# Editing a minibinder against S-adenosylmethionine decarboxylase

The target is S-adenosylmethionine decarboxylase from Hyphomicrobiaceae.

Target sequence: MIQHHHFIGRFEVTAPPLEGEKPYLEKWMRDLIEGQGMKVLSGPHVAFVDTPGNRGLTGVAIIETSHVAVHIWDEASPALVQLDFYTCGSLDKEAILAAVKPWGVAKAKFLVLDRERDVVELAAA

Starting binder sequence: DELLRDYNEMVAFLYDLFGPEITINSYQFERDEEDENGEPATYTYVYFDVYDPNGRPIARAGIIHR

Every structure and every change in binding described here is computed rather than measured.

## E36K/Y47F/I58M/I64L

If E36K/Y47F/I58M/I64L is applied to the starting binder, predicted binding falls sharply. The binder loses hydrogen bonds from loop residue Glu36 to target Thr14 and from strand residue Tyr47 to target Glu94. Binder Met58 and Leu64 keep their backbone hydrogen bonds, but Leu64 lacks isoleucine's contact with target Leu97. Any of these losses could contribute, and the starting binder remains the working design.

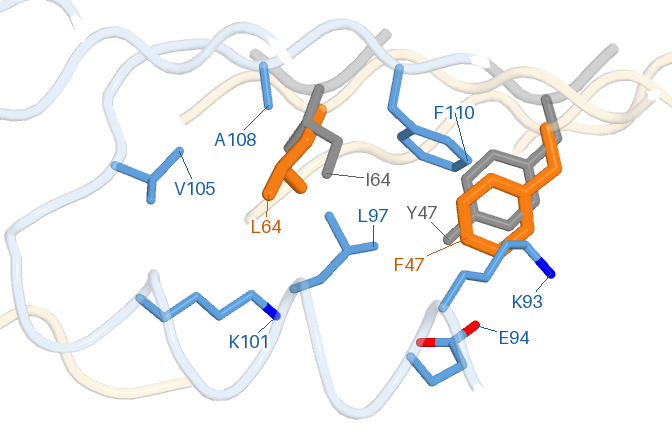
I64L and Y47F near target Glu94, Leu97 and Phe110, with old side chains gray, new ones orange and target residues blue. Each close-up shows one of several predicted models, with close polar atoms joined by dashes; some don't hold up in repeat predictions, and the text doesn't count them.

## L17M/E34D/A61V/G62A

Binding-wise, the L17M/E34D/A61V/G62A variant is predicted to be severely impaired. It cannot be placed reliably on the target, so its contacts are unknown. In the working design's third strand, Ala61 touches target Leu111 and Gly62 pairs with the backbone of target Phe110. Extra bulk here may disturb that pairing.

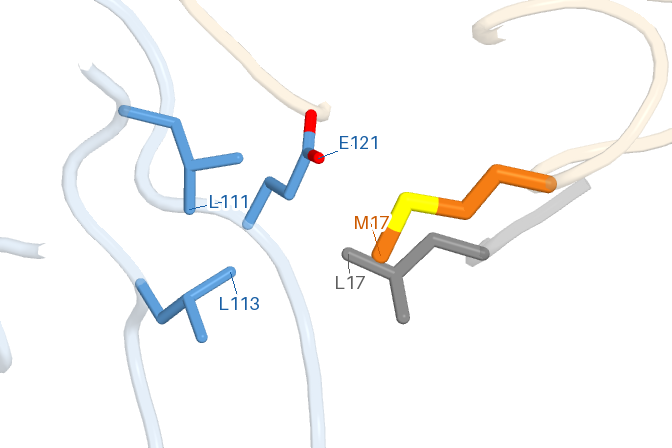
L17M with target Leu111, Leu113 and Glu121.

## L14F/E36S/Y47F/I64A

The binder with L14F/E36S/Y47F/I64A is a much weaker predicted hit than the working design. Its helix reaches target Leu111 through Phe14, but its Ala64 is too short for target Leu97, and its Phe18 leaves target Leu113. The edits at 36 and 47 again remove the hydrogen bonds to target Thr14 and Glu94. These losses appear to outweigh the new packing.

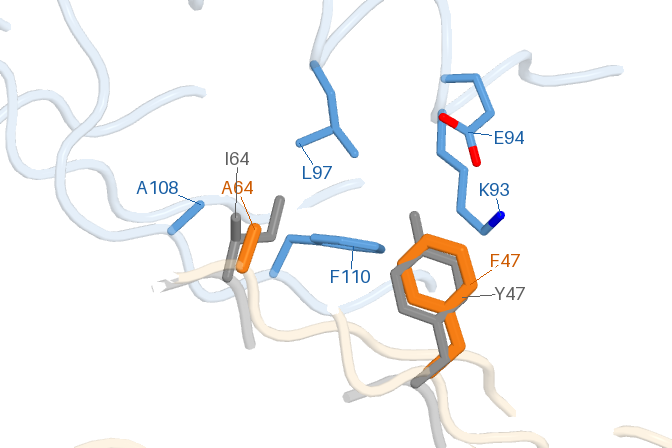
I64A and Y47F with target Glu94, Leu97, Ala108 and Phe110.

## R60F/G62V

If R60F/G62V is introduced, the predicted verdict for binding is impairment. Binder Phe60 removes a positive charge beside target Lys93, and binder Val62 rests against target Phe110, both with backbone pairing intact. The cost may lie nearby, where binder Arg31 loses its salt bridge to target Glu94, and binder Tyr43 and Tyr47 lose contact with target Lys101 and Lys93, respectively.

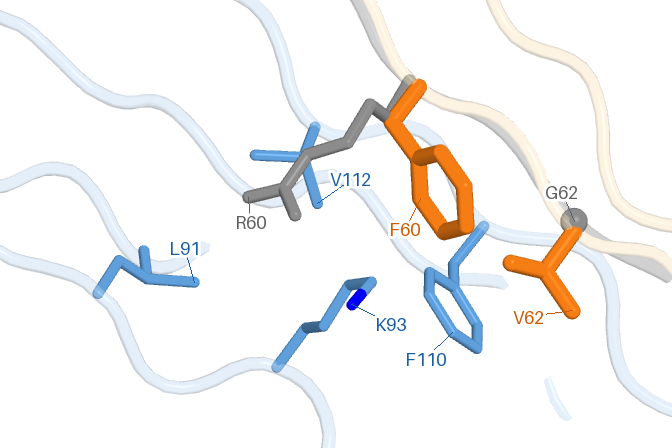
R60F and G62V with target Lys93, Phe110 and Val112.

## L17M/R60K

If L17M/R60K is applied, binding is predicted to go up. In the binder's helix, Leu17 only grazes the target, whereas the longer, flexible Met17 settles against target Leu111, Leu113 and Leu122. Binder Lys60 keeps the backbone bond to target Val112, and its charge no longer sits close to target Lys93.

Better hydrophobic packing, less repulsion or both could explain the gain. The result also suggests that the earlier variant containing L17M suffered from its other edits. L17M and R60K both enter the working design.

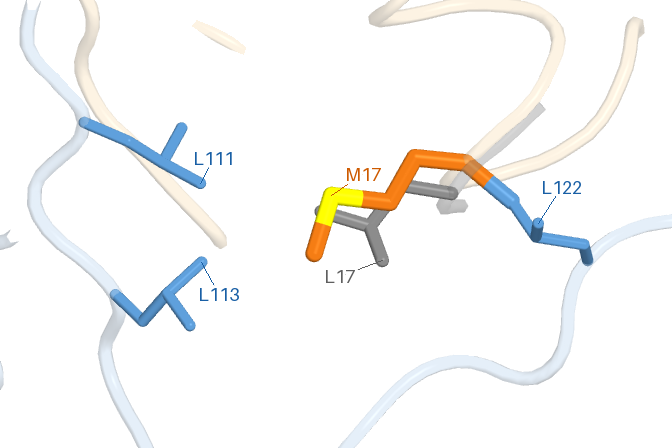
L17M with target Leu111, Leu113 and Leu122.

## E9R/D16G/M17R/H65M

For binding, the E9R/D16G/M17R/H65M variant is predicted to be greatly impaired. No dependable bound arrangement emerges, leaving only inference. In the binder's helix, Arg9 replaces the acid paired with target Lys109, Arg17 brings charge to the target's leucine patch, and Gly16 may loosen the helix itself.

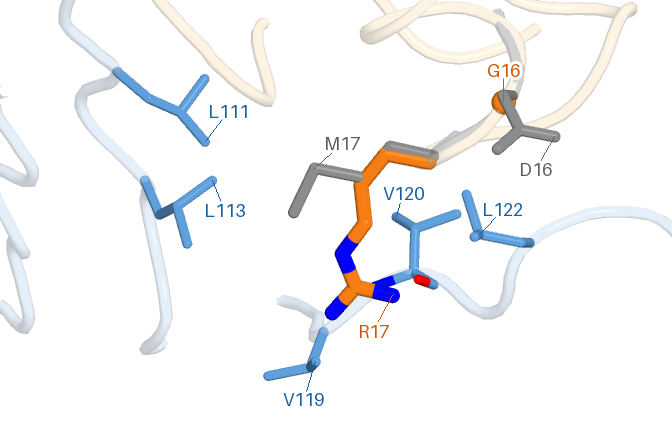
M17R and D16G laid onto the earlier design's pose, near target Leu111, Leu113 and Leu122.

## M17V/Y43Q/K60F/H65I

With M17V/Y43Q/K60F/H65I, the binder is a weaker predicted hit than the working design. Its shorter Val17 still touches target Leu122 but misses Leu111 and Leu113. Its Gln43 trades contact with target Lys101 for a hydrogen bond to the Val105 backbone, and its Ile65 scarcely reaches target Lys107. Binder Phe60 lies against target Lys93, Phe110 and Val112, apparently without making up the difference.

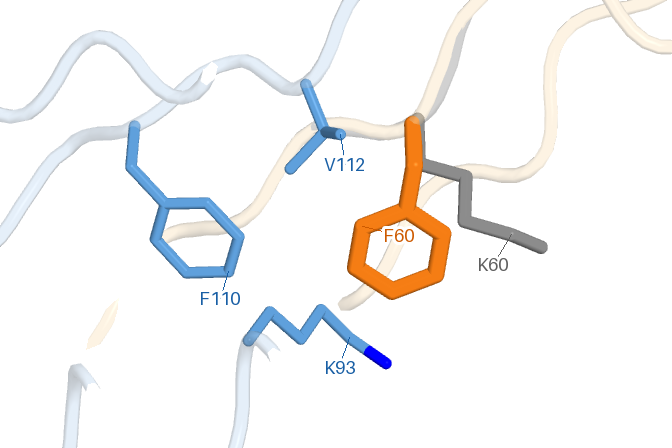
K60F with target Lys93, Phe110 and Val112.

## D1S/S26D/A41V/K60E

If D1S/S26D/A41V/K60E is introduced, the computed verdict for binding is improvement. Where binder Lys60 offers just a backbone bond to target Val112, Glu60 also nestles against that valine and forms a salt bridge with target Lys93. Binder Tyr43 and Arg66 gain hydrogen bonds to the backbone of target Val105.

Binder positions 1, 26 and 41 make no lasting target contact, so the charge reversal is the likeliest cause, although it is not tested alone. All four edits are carried forward.

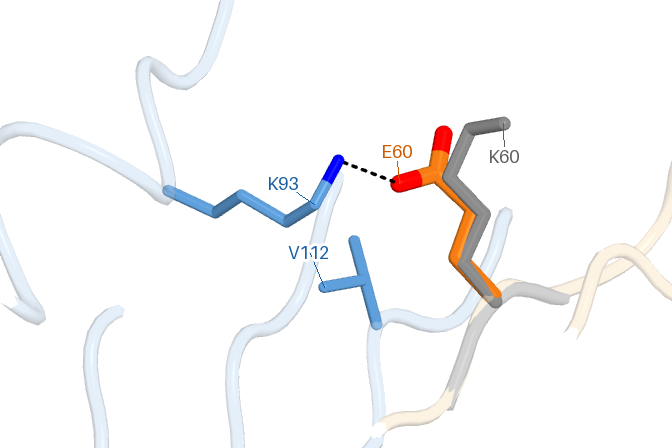
K60E with target Lys93 and Val112.

## Y47R/A59I

If Y47R/A59I is applied, binding is expected to drop steeply. The variant's position on the target is uncertain. In the working design, Tyr47 lies against target Lys93 and Phe110 and hydrogen-bonds to target Glu94. Arginine removes the aromatic ring and could repel that lysine, while binder Ile59 may crowd the paired strands.

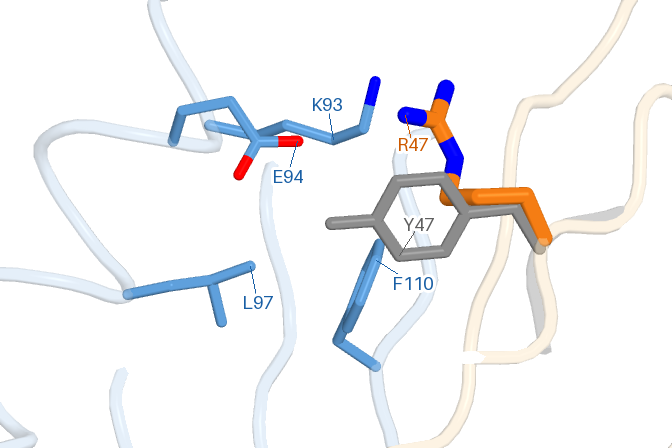
Y47R laid onto the earlier design's pose, near target Lys93, Glu94 and Phe110.

## R56W/G62F

Binding-wise, the R56W/G62F variant is modelled as heavily impaired. In the binder's loop, Trp56 gives up arginine's salt bridge with target Asp114. Binder Phe62 no longer pairs with target Phe110 and instead meets target Pro23 and Glu26, outside the original site. The large ring probably cannot fit where glycine sits.

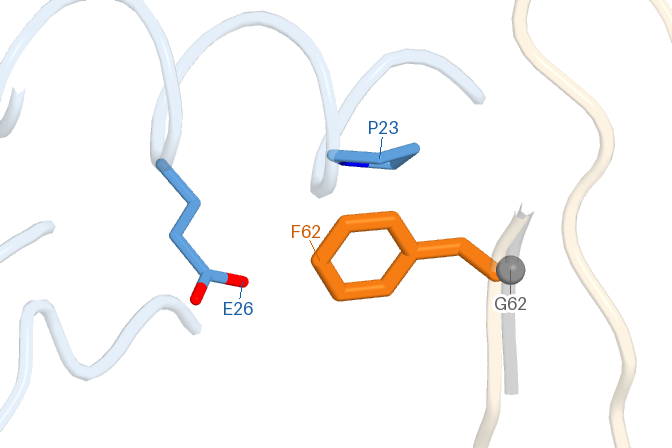
G62F near target Pro23 and Glu26, with the old binder laid onto the new pose.

## L14F/Y47F/R56N/I63Y

The binder with L14F/Y47F/R56N/I63Y is a far weaker predicted hit than the working design. It shifts on the target, leaving its Phe14, Phe47 and Asn56 without stable partners while its Tyr63 meets target Lys93 and Val112. Binder Met17 and Phe18 lose their respective contacts with target Leu111 and Leu113. The shift cannot be assigned to one edit.

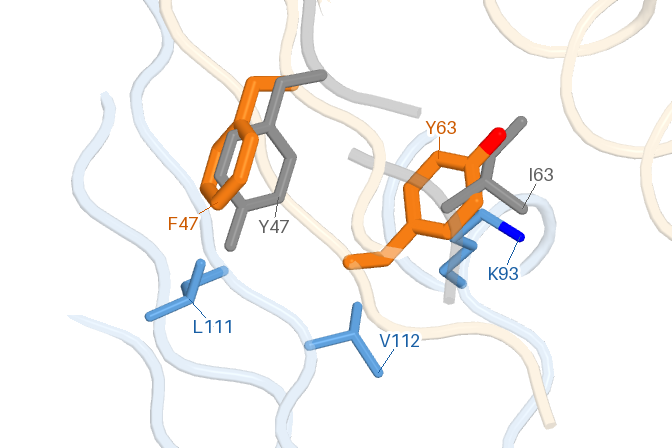
Y47F and I63Y with target Lys93, Leu111 and Val112, the old binder laid onto the new pose.

## L14F/R31Y/I58T/A61V

If L14F/R31Y/I58T/A61V is introduced, the predicted verdict is a large impairment of binding. The binder sits differently: its Thr58 pairs with the backbone of target Ala108, whereas Ile58 pairs with target Asp114. Binder Tyr31 touches target Val120, and the salt bridge to target Glu94 is gone. The new contacts seem a poor substitute for the original strand alignment.

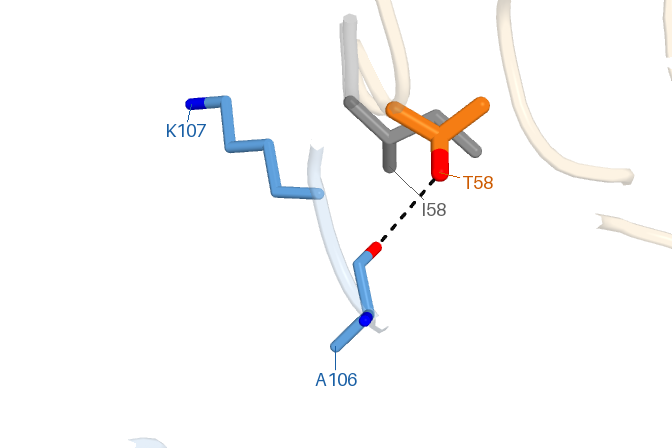
I58T near target Ala106 and Lys107, with the old binder laid onto the new pose.

## R56K/H65E

If R56K/H65E is applied, predicted binding stays about flat. Binder Lys56 loses the salt bridge to target Asp114 but remains beside target Arg117. Binder Glu65 touches target Lys107 as histidine does, and binder Asp6 gains a salt bridge to that lysine. Gains and losses may cancel, and the edits are not kept.

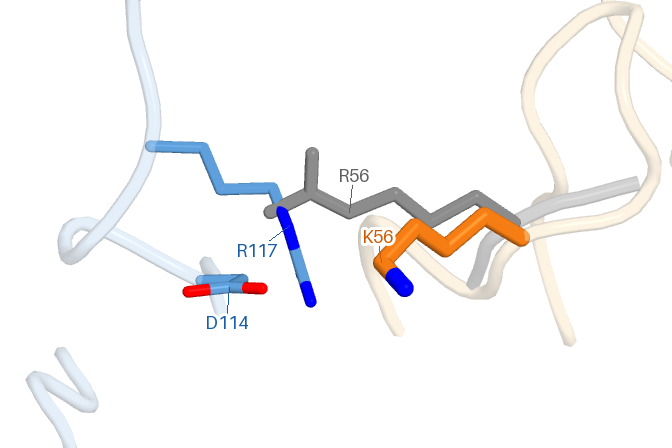
R56K with target Asp114 and Arg117.

## E21D/H65L

In predicted binding, the E21D/H65L variant is essentially unchanged. Binder loop position 21 has no consistent target partner with either acid, and binder Leu65 preserves the contact with target Lys107. Position 65 thus seems to tolerate quite different side chains. The working design stays as it is.

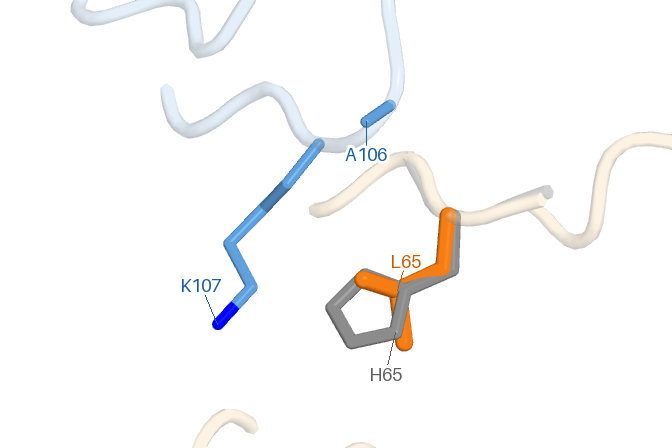
H65L with target Ala106 and Lys107.

## E36Q/A61M

With E36Q/A61M, the binder is a much weaker predicted hit than the working design. Its Gln36 keeps the hydrogen bond to target Thr14, and its Met61 gains contact with target Leu111. Elsewhere, binder Glu9 loses its salt bridge to target Lys109, and binder Arg66 releases target Val105. The contacts do not fully explain so large a drop, though bulk at 61 or lost charge at 36 may matter.

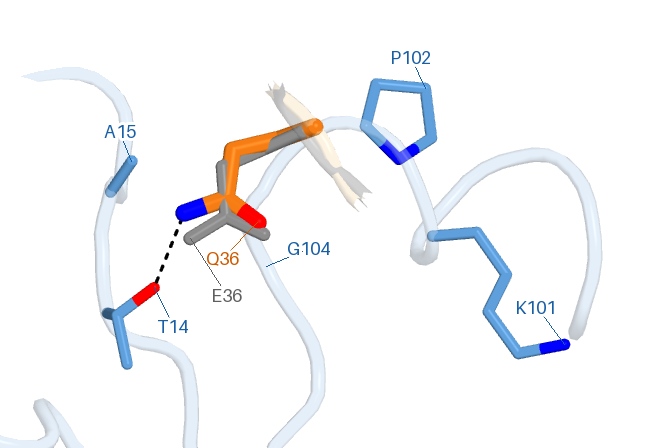
E36Q with target Thr14, Pro102 and Gly104.

## D6M/L14E

If D6M/L14E is introduced, the expected verdict for binding is impairment. In the binder's helix, Met6 lies along target Lys107 and Lys109 but cannot make aspartate's salt bridge to the latter. Binder Glu14 loses leucine's faint contact with target Leu111 and may put a charge in hydrophobic surroundings.

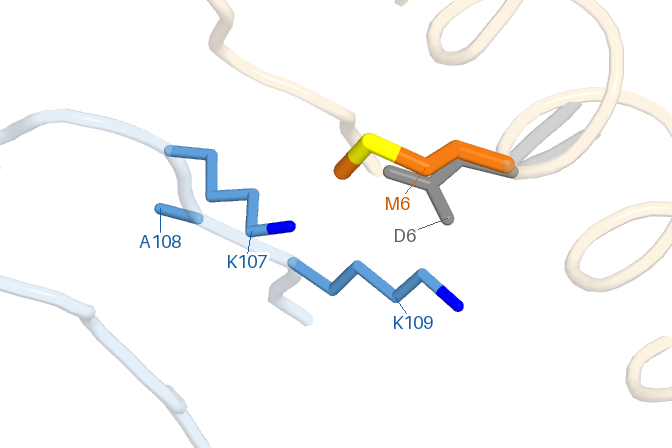
D6M with target Lys107, Ala108 and Lys109.

## R56Q/R66A

If R56Q/R66A is applied, modelled binding goes down. Binder Gln56 loses the salt bridge to target Asp114 and only brushes target Arg117. At the binder's end, Ala66 retains backbone pairing with target Ala106 but loses arginine's hydrogen bond and packing with target Val105. Since the Asp114 bridge is lost without net cost in R56K/H65E, the other losses may matter more.

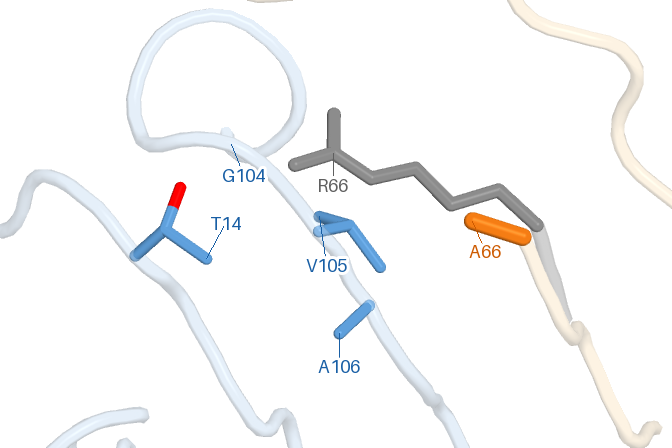
R66A with target Gly104, Val105 and Ala106.

## E36V/I63Y

Binding-wise, the E36V/I63Y variant is predicted to be strongly impaired. The side chain of binder Val36 cannot hydrogen-bond to target Thr14. Binder Tyr63 presses against target Lys109 while binder Asp6 loses its packing there, suggesting competition for space. The hydrogen bond from binder Arg66 to target Val105 also disappears, and neither edit is kept.

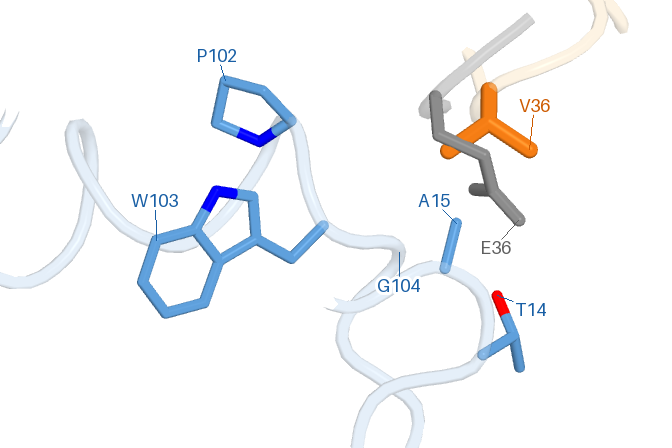
E36V with target Thr14, Pro102, Trp103 and Gly104.

## The final design: D1S/L17M/S26D/A41V/R60E

The best design combines L17M/R60K with the later D1S/S26D/A41V/K60E. It is predicted to bind far better than the starting binder, with a confidently modelled interface.

Final sequence: SELLRDYNEMVAFLYDMFGPEITINDYQFERDEEDENGEPVTYTYVYFDVYDPNGRPIAEAGIIHR

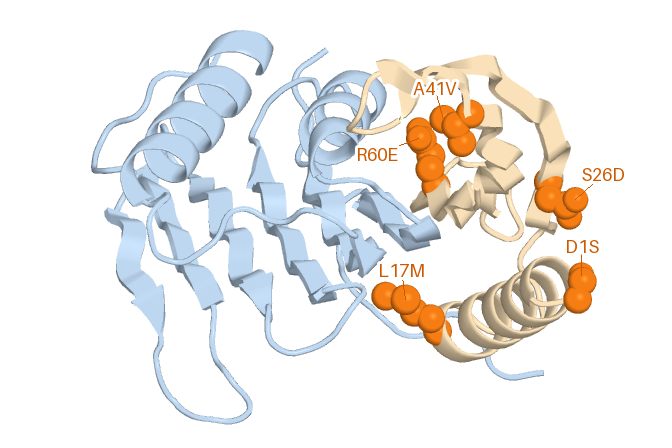
The final complex, with the target pale blue, the binder pale orange and side chains that differ from the start as orange spheres.

## What this target wants from a binder

The predictions favor a binder strand that pairs with the target's backbone, joining binder positions 58, 60, 62, 64 and 66 to target Asp114, Val112, Phe110, Ala108 and Ala106. Small residues appear to suit binder positions 61 and 62, since every variant enlarging either fares worse. Because edits always come in groups, such preferences remain inferences.

Hydrophobic side chains with enough reach are favored beside this strand. Binder Phe13, Met17 and Phe18 cover target Leu111 and Leu113, and binder Ile64 meets target Leu97. At binder position 47, tyrosine supplies both a ring for target Phe110 and a hydroxyl for target Glu94.

The predictions also favor acids facing the target's lysines: binder Glu60 for Lys93, Glu33 for Lys101, Glu2 for Lys107, and Asp6 and Glu9 for Lys109. Binder Arg31 complements target Glu94, binder Glu36 bonds to target Thr14, and binder Tyr43 and Arg66 hold the backbone of target Val105.

Binder positions 21 and 65 allow some variation, and 56 appears to accept lysine. The changes to avoid, by these predictions, are added bulk at 61 to 63, a short or charged residue at 17, positive charge at 60, and replacement of binder Glu36, Tyr47 or Ile64.